A tryptophan, set in a loop just two places from another, is the most distinctive residue of this binding site on a bacterial peptidase M15C domain-containing protein. The binder is a helical minibinder of 63 residues. All structures here are computed, and so is every verdict on whether an edit strengthens, weakens or preserves binding; nothing is measured.

Target sequence: MNDFYGNPDANHDGRADPAWMKANLVRVKPPYRMKWSWAGDVTTITVHRRCAESLLRALDAVARHFGSQQAIERARMHLCGGAFNFRLMRGGSNLSVHSWGAAIDLDPERNGLGRRYAESLGMMPMAVVEIFAREGWEWGGRWSRPDAMHFQAAASGAAPPRRAPVRASAKGAREALLDQVFSQRSPS

Starting binder: MSKYERALDILRESLGSGNFDQAYSYAQNILFEEFMDSDDEDEMAEAMEEIEDIAAEHEEERR

Here is the predicted structure of the unmutated complex.
Amino acid sequence: MNDFYGNPDANHDGRADPAWMKANLVRVKPPYRMKWSWAGDVTTITVHRRCAESLLRALDAVARHFGSQQAIERARMHLCGGAFNFRLMRGGSNLSVHSWGAAIDLDPERNGLGRRYAESLGMMPMAVVEIFAREGWEWGGRWSRPDAMHFQAAASGAAPPRRAPVRASAKGAREALLDQVFSQRSPS
Amino acid sequence: MSKYERALDILRESLGSGNFDQAYSYAQNILFEEFMDSDDEDEMAEAMEEIEDIAAEHEEERR
Repeated sequence: MNDFYGNPDANHDGRADPAWMKANLVRVKPPYRMKWSWAGDVTTITVHRRCAESLLRALDAVARHFGSQQAIERARMHLCGGAFNFRLMRGGSNLSVHSWGAAIDLDPERNGLGRRYAESLGMMPMAVVEIFAREGWEWGGRWSRPDAMHFQAAASGAAPPRRAPVRASAKGAREALLDQVFSQRSPS
Repeated sequence: MSKYERALDILRESLGSGNFDQAYSYAQNILFEEFMDSDDEDEMAEAMEEIEDIAAEHEEERR
């Protein structure tokens, strides 16, 4: 992760470094109207500059697949559940690719973490999974603990360790987590 | 009222709930939208500290 996206917490204070954010994160305007699932309209989505264009291509292909804003909304692919999210604050949480701005969640209400996937129940459309896969984004719905809302960018051909290794003392837990994630590169 | 202040209100309302992570991502997104172009690095750092303080409260309630 760090080799491709940079280190969001180089000073090891357990929060994303503002200088890293300004150098590496960008605001992208989605190619169709989107909403935060519990708030108002999306203006921009914050993601890493190195995956911003592939995200936009994926979302554009989603728009073309459904053919209209109304069809996108009926499929619930207008609902953003999150993108950039520095997750060290959730002790015991997985360090996710969201911490580098290299992930996006869609339609969290129907695609909740740990829910067994079933397209017939109105969960993530397989056409959308295939669209994101063509842009090199891995879908979380096939993981051992399914995360059907979650897509993550190609630089992590395997997801970072989903369970953060918080085996160190509380004071060093964030540093140990970052070092483990950043030193592990997927061979895929 | 700024979008960031509203995002903080939403984040506080989600304390201890299963929706906190999504509200936290939203707050960070709005923080970046509001403060990315600021010449004052202290503004962004102060805003980040505020959302981190709320996240610390959530972590205490979760445990």

The binder's second helix supplies most of the starting interface, reaching the target's Trp36 and Trp38, the segment from Ala83 to Arg87, and a patch around Met21 and Arg27. Each mutant is made from, and compared with, the best design so far, called the parent sequence. Edits always refer to the binder.

## Mutant 1

Do F32W, A45E and A55L make this a better binder in the model?

Result: No, a far worse one is predicted. In the parent sequence, Phe32 on the second helix rests against the target's Met21, Leu25, Val26, Arg27 and Thr46. On the third helix, Ala45 only grazes the target's Pro18, and Ala55 has no lasting contact. The mutant cannot be placed reliably, so its contacts are unknown. Tryptophan may be too bulky for the phenylalanine's spot, but the other edits could also be responsible.

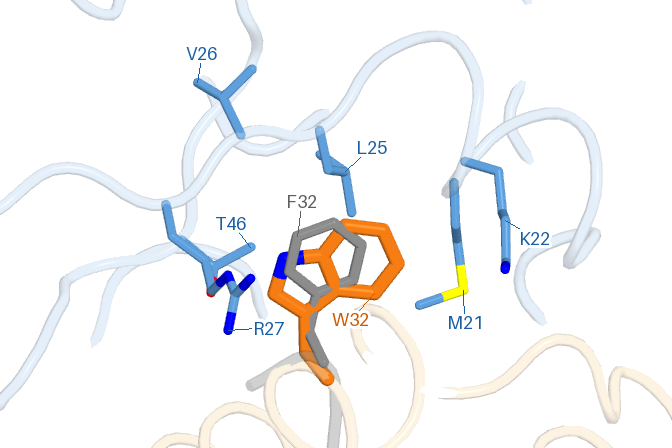
F32W beside the target's Met21, Leu25, Val26, Arg27 and Thr46, with the old side chain gray, the new one orange and target residues blue. Only one of the repeated predictions is pictured each time, with dashes for its possible hydrogen bonds; only those that persist from model to model count as bonds in the text.

## Mutant 2

Is the variant with F32L, E33T and F35L a gain or a loss for predicted binding?

Result: Seemingly a large loss. All these edits fall on the second helix, and the model finds no convincing way to dock the mutant. Leucine offers less surface than Phe32, while threonine may be too short to replace Glu33, which hydrogen-bonds to the target's Thr44 and, through its backbone, to Arg27. The binder's Phe35 only brushes the target's Lys22. The individual effects cannot be separated.

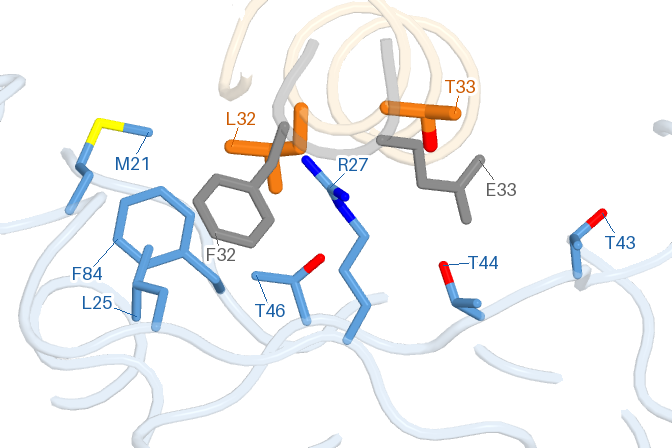
F32L and E33T near the target's Met21, Leu25, Arg27, Thr44 and Thr46.

## Mutant 3

Do D21Y, N29G and E33R hurt or help modelled binding?

Result: They hurt it greatly. In the parent sequence, Asp21 forms a salt bridge with the target's Arg87 and hydrogen-bonds to Asn85. The binder's Asn29 lies against the target's Trp36 and hydrogen-bonds to Thr46 and the backbone of Thr44. The edits remove the charge at 21, delete the side chain at 29 and reverse the charge at 33, and glycine may also loosen the helix. Any of these could explain why no dependable complex emerges.

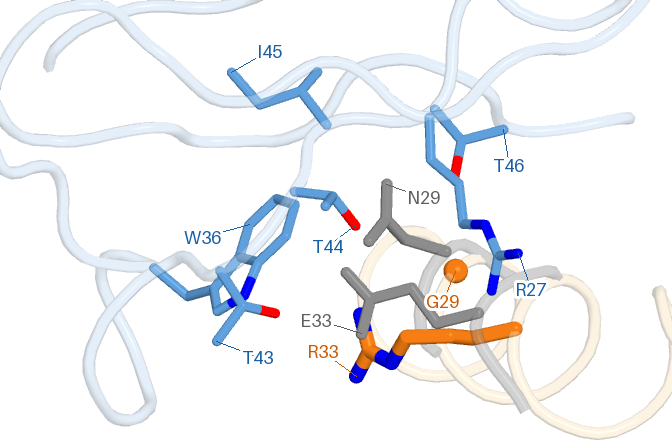
E33R and N29G with the target's Arg27, Trp36, Thr44 and Thr46.

## Mutant 4

Does predicted binding rise after S25M?

Result: No, it falls. Ser25, in the middle of the second helix, hydrogen-bonds to the backbone of the target's Ala83 and Phe84 and sits against Asn85. With methionine, the binder's placement becomes uncertain. A small hydroxyl group can tuck in close to a backbone, whereas methionine probably lacks room and cannot replace those bonds.

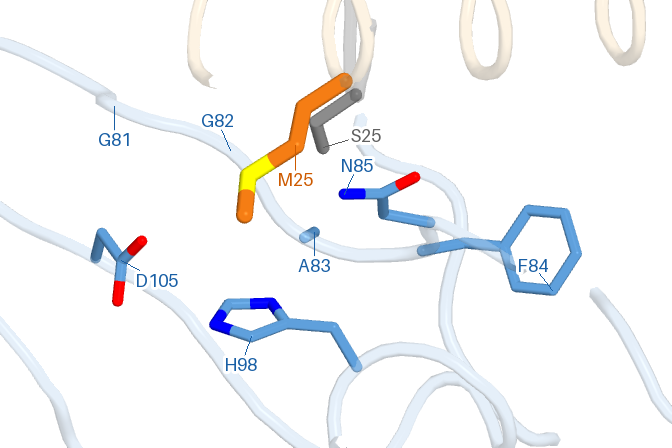
S25M beside the target's Gly82, Ala83, Phe84 and Asn85.

## Mutant 5

Is Y26F expected to make a better binder?

Result: No, it is predicted to be about the same. Tyr26 on the second helix lies against the target's Trp36, Trp38 and Ala39, and phenylalanine keeps all of these contacts. The aromatic ring appears to do the work, with the hydroxyl adding little. The parent sequence keeps tyrosine.

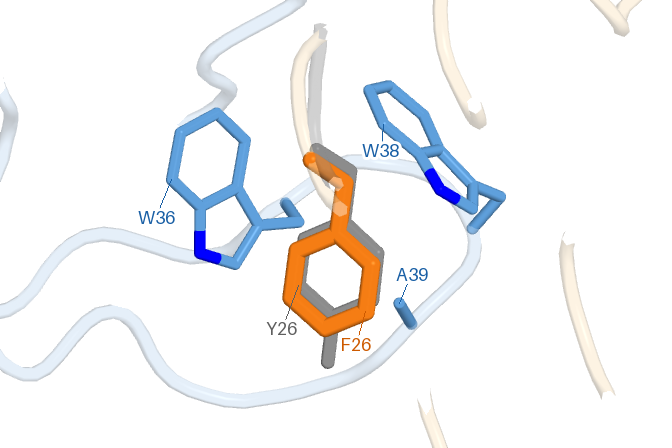
Y26F against the target's Trp36, Trp38 and Ala39.

## Mutant 6

In the model's view, is the variant with Q28M, L31I and M36L a gain or a loss?

Result: Seemingly a loss for predicted binding. The binder's Gln28 presses against the target's Phe84 and Asn85 and hydrogen-bonds to Asn85 and the backbone of Phe86. Leu31, also on the second helix, hardly meets the target's Met21, while Met36 in the following loop leans on the target's Arg27. The mutant has no trustworthy bound position. Losing the glutamine's amide is a plausible cause, though it is not tested alone.

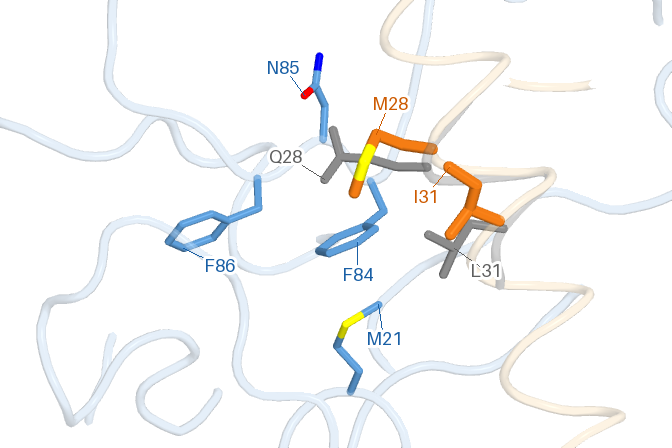
Q28M and L31I near the target's Met21, Phe84, Asn85 and Phe86.

## Mutant 7

Does K3R hurt or help predicted binding?

Result: Neither, to any clear degree. Lys3 on the first helix hydrogen-bonds to the target's Thr43, and arginine, another long, positive donor, does likewise. The binder's Glu33 also picks up a hydrogen bond to Thr43, without evident benefit. The edit is not kept.

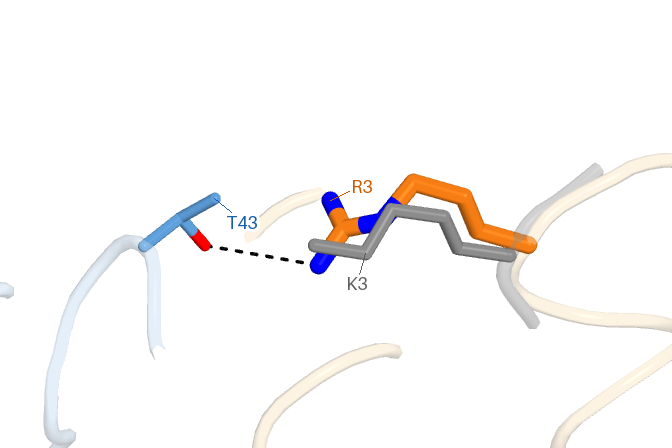
K3R next to the target's Thr43.

## Mutant 8

Does computed binding rise after D37V?

Result: No, it falls. Asp37, in the loop between the second and third helices, forms a salt bridge with the target's Arg27. Valine has no charge to offer, and the model no longer settles on a reliable complex. This suggests that the charge pair helps secure this end of the interface, although the branched valine might also disturb the loop.

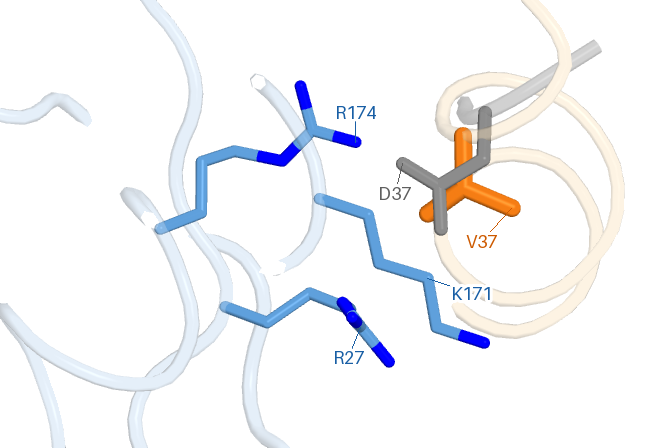
D37V with the target's Arg27, Lys171 and Arg174.

## Mutant 9

Does Y24Q make a better binder, by prediction?

Result: Yes, a far better one is predicted. Tyr24 on the second helix makes only glancing contact with the target's Asn85 and Phe86. Glutamine settles against Asn85 and hydrogen-bonds to the backbone of Phe86, so a flexible amide seems to suit this polar edge better than a rigid ring.

Elsewhere, the binder's Glu52 gains a hydrogen bond to the backbone of the target's Ala16, while its Lys3 loses the bond to Thr43 and its Asp21 loses one to Asn85. This mutant becomes the parent sequence.

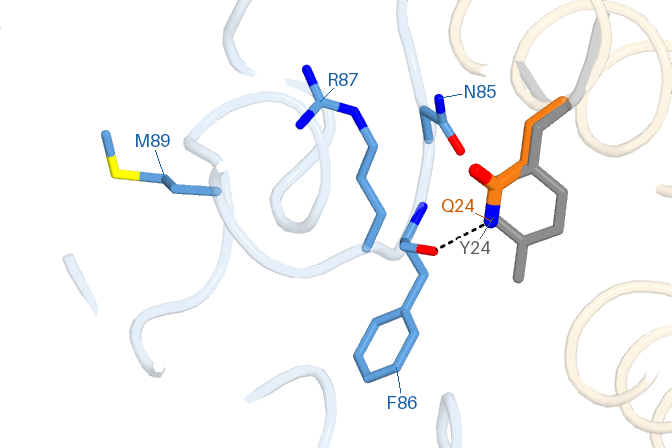
Y24Q beside the target's Asn85, Phe86, Arg87 and Met89.

## Mutant 10

Is the variant with F35W, E41R and R62L a gain or a loss for modelled binding?

Result: Seemingly neither; roughly a wash. Tryptophan at 35 skims the target's Lys22, just as phenylalanine does. On the third helix, arginine at 41 keeps the glutamate's contact with Lys22 and adds the target's Ala19, while leucine at 62 removes a positive charge near the target's Arg90 but makes no stable contact. The binder's Gln22 also gains contact with the target's Gly81. These changes may be minor or may cancel out, and none of the edits is carried forward.

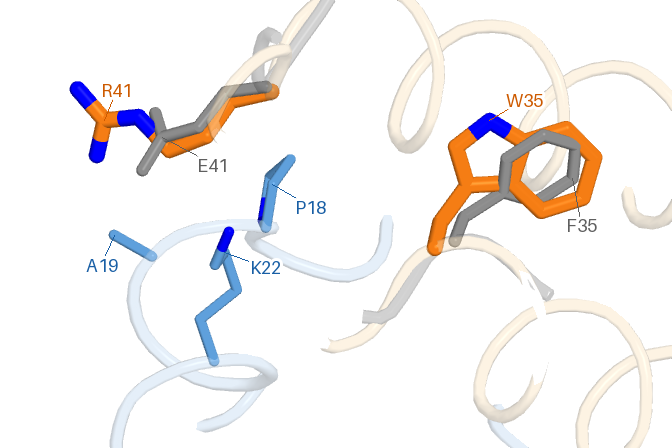
E41R and F35W near the target's Pro18, Ala19 and Lys22.

## Mutant 11

Do N19L, A23V and M36G hurt or help predicted binding?

Result: They help. On the second helix, position 19 has no persistent contact as either asparagine or leucine, and valine at 23 meets the target's Trp38 as alanine does. Glycine at 36 gives up the methionine's contact with the target's Arg27 and only grazes Lys22, while the binder's Glu41 gains contact with the target's Ala19.

The contacts do not clearly explain the gain. Valine might cover the tryptophan more fully, or glycine might relax the loop, but no edit can be singled out. All three enter the parent sequence.

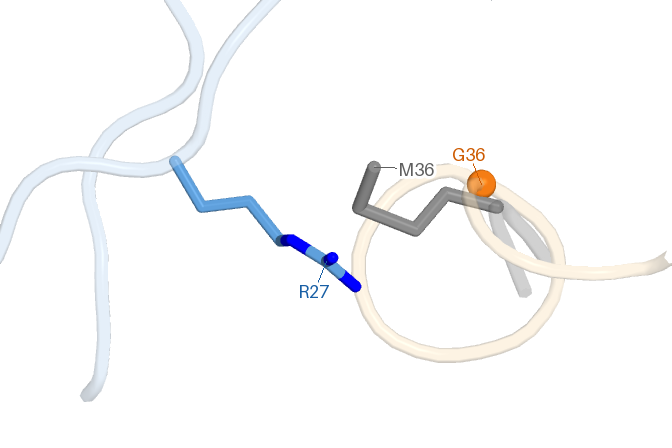
M36G near the target's Arg27.

## Mutant 12

Does predicted binding rise after I30V?

Result: No, it stays essentially flat. Position 30 is on the second helix, but neither isoleucine nor valine holds a contact with the target, so trimming one carbon presumably matters little. A new contact between the binder's Asp21 and the target's Arg90 brings no clear advantage. Isoleucine stays.

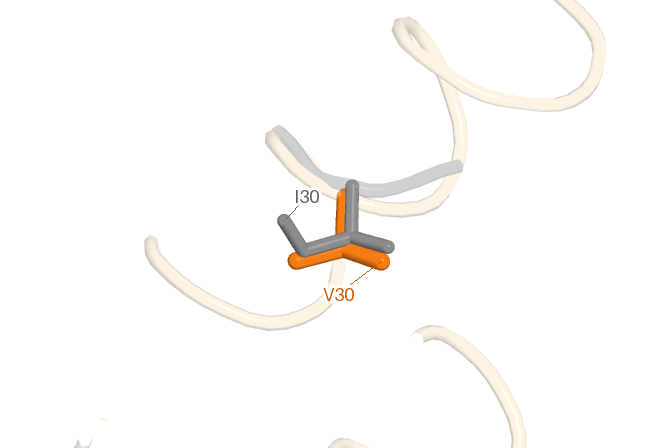
I30V, with no target residue close enough to be drawn.

## Mutant 13

Does Q22N make this a better binder in the calculation?

Result: Yes, it is predicted to. In the parent sequence, Gln22 on the second helix hydrogen-bonds to the target's Ser37 and touches Trp38, Gly81 and Pro108. Asparagine stays against Trp38 and Pro108 but hydrogen-bonds instead to Asp105 and the backbone of Gly81. Being one carbon shorter probably positions the amide well for these partners.

Around it, the binder's Leu19 gains contact with the target's Pro108, its Tyr26 with Ala39, and its Asp21 a salt bridge with Arg87. In exchange, the binder's Ile10 leaves the target's Trp38, its Ala45 leaves Pro18, and its Glu33 loses the backbone bond to Arg27. Q22N joins the parent sequence.

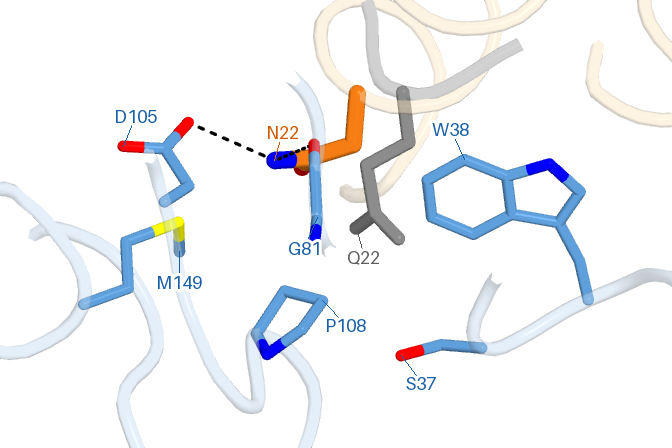
Q22N among the target's Ser37, Trp38, Gly81, Asp105 and Pro108.

## Mutant 14

Would the model call the variant with I10L, D37N and E41N a gain or a loss?

Result: Seemingly a loss for predicted binding. Leucine at 10, on the first helix, lies against the target's Trp38, which isoleucine scarcely reaches. Asparagine at 41 keeps the glutamate's contact with the target's Pro18 and trades Ala19 for contact and a hydrogen bond with Lys22. Asparagine at 37, however, loses the salt bridge and hardly meets the target's Arg27. Since D37V also lowers predicted binding, the missing charge is the likeliest cause, though this mutant does not isolate it.

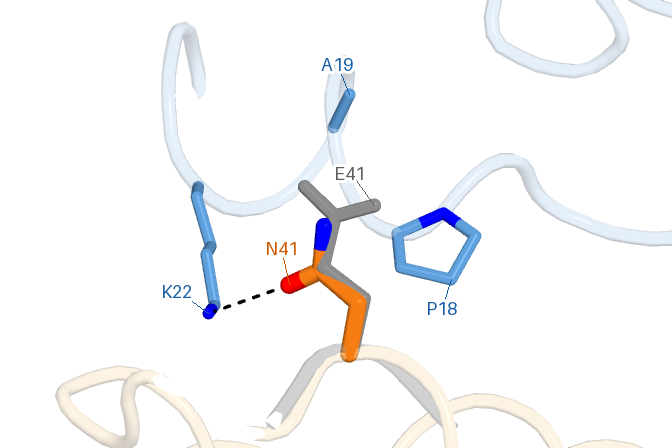
E41N beside the target's Pro18, Ala19 and Lys22.

## Mutant 15

Does M44V hurt or help computed binding?

Result: It hurts. Met44 on the third helix stretches across the target's Pro18, Met21 and Lys22, whereas valine only just reaches Met21. The binder's Phe32 also loses contact with the target's Val26 and Arg27, and its Gln28 with Phe86. A new salt bridge from the binder's Asp39 to the target's Lys22 apparently does not compensate. The long side chain seems to help seat its neighbours as well as itself, and methionine is retained.

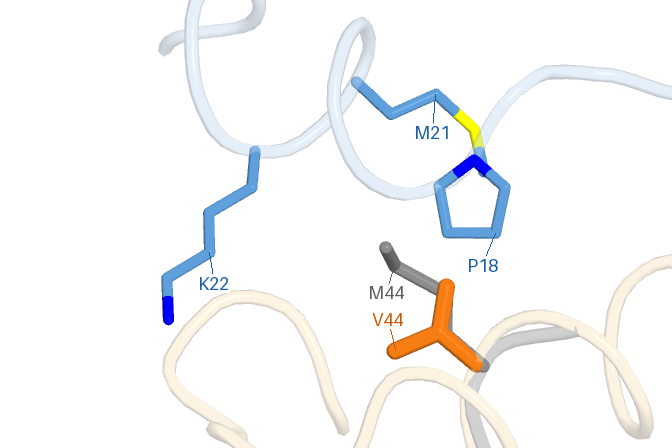
M44V facing the target's Pro18, Met21 and Lys22.

## Which design is best overall?

It is mutant 13, which carries N19L, Q22N, A23V, Y24Q and M36G. It is predicted to bind far better than the starting design, and its modelled interface is confident.

Final binder: MSKYERALDILRESLGSGLFDNVQSYAQNILFEEFGDSDDEDEMAEAMEEIEDIAAEHEEERR

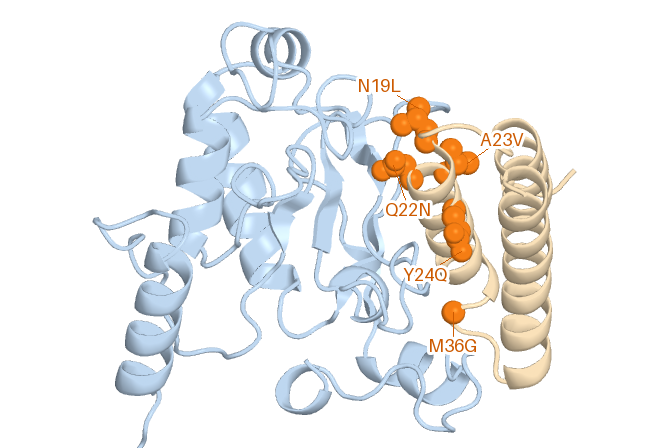
The final complex, with the target pale blue, the binder pale orange and the side chains that differ from the start as orange spheres.

## What does this target want from a binder?

The predictions favor a second helix that offers compact polar side chains to the target's backbone. That means asparagine at binder position 22, bonding to the target's Gly81 and Asp105, and serine at 25, bonding to Ala83 and Phe84. Glutamine is preferred to tyrosine at 24, although in the final model it keeps only its contact with the target's Asn85. The binder's Asp21, Gln28, Asn29 and Glu33 extend this polar network and look worth keeping, though they are changed only alongside other edits.

Nonpolar contacts flank the network. Either tyrosine or phenylalanine serves at binder position 26 against the target's Trp36 and Trp38, with the binder's Val23 and Leu19 close by. At the target's Met21, the models favor a long methionine at binder position 44 and, less certainly, phenylalanine at 32. In the loop, they favor aspartate at 37 to pair with the target's Arg27.

Conservative swaps at binder positions 3 and 30 appear tolerated. The predictions argue against a bulky side chain at 25, a short one at 44, and removing the negative charge at 37.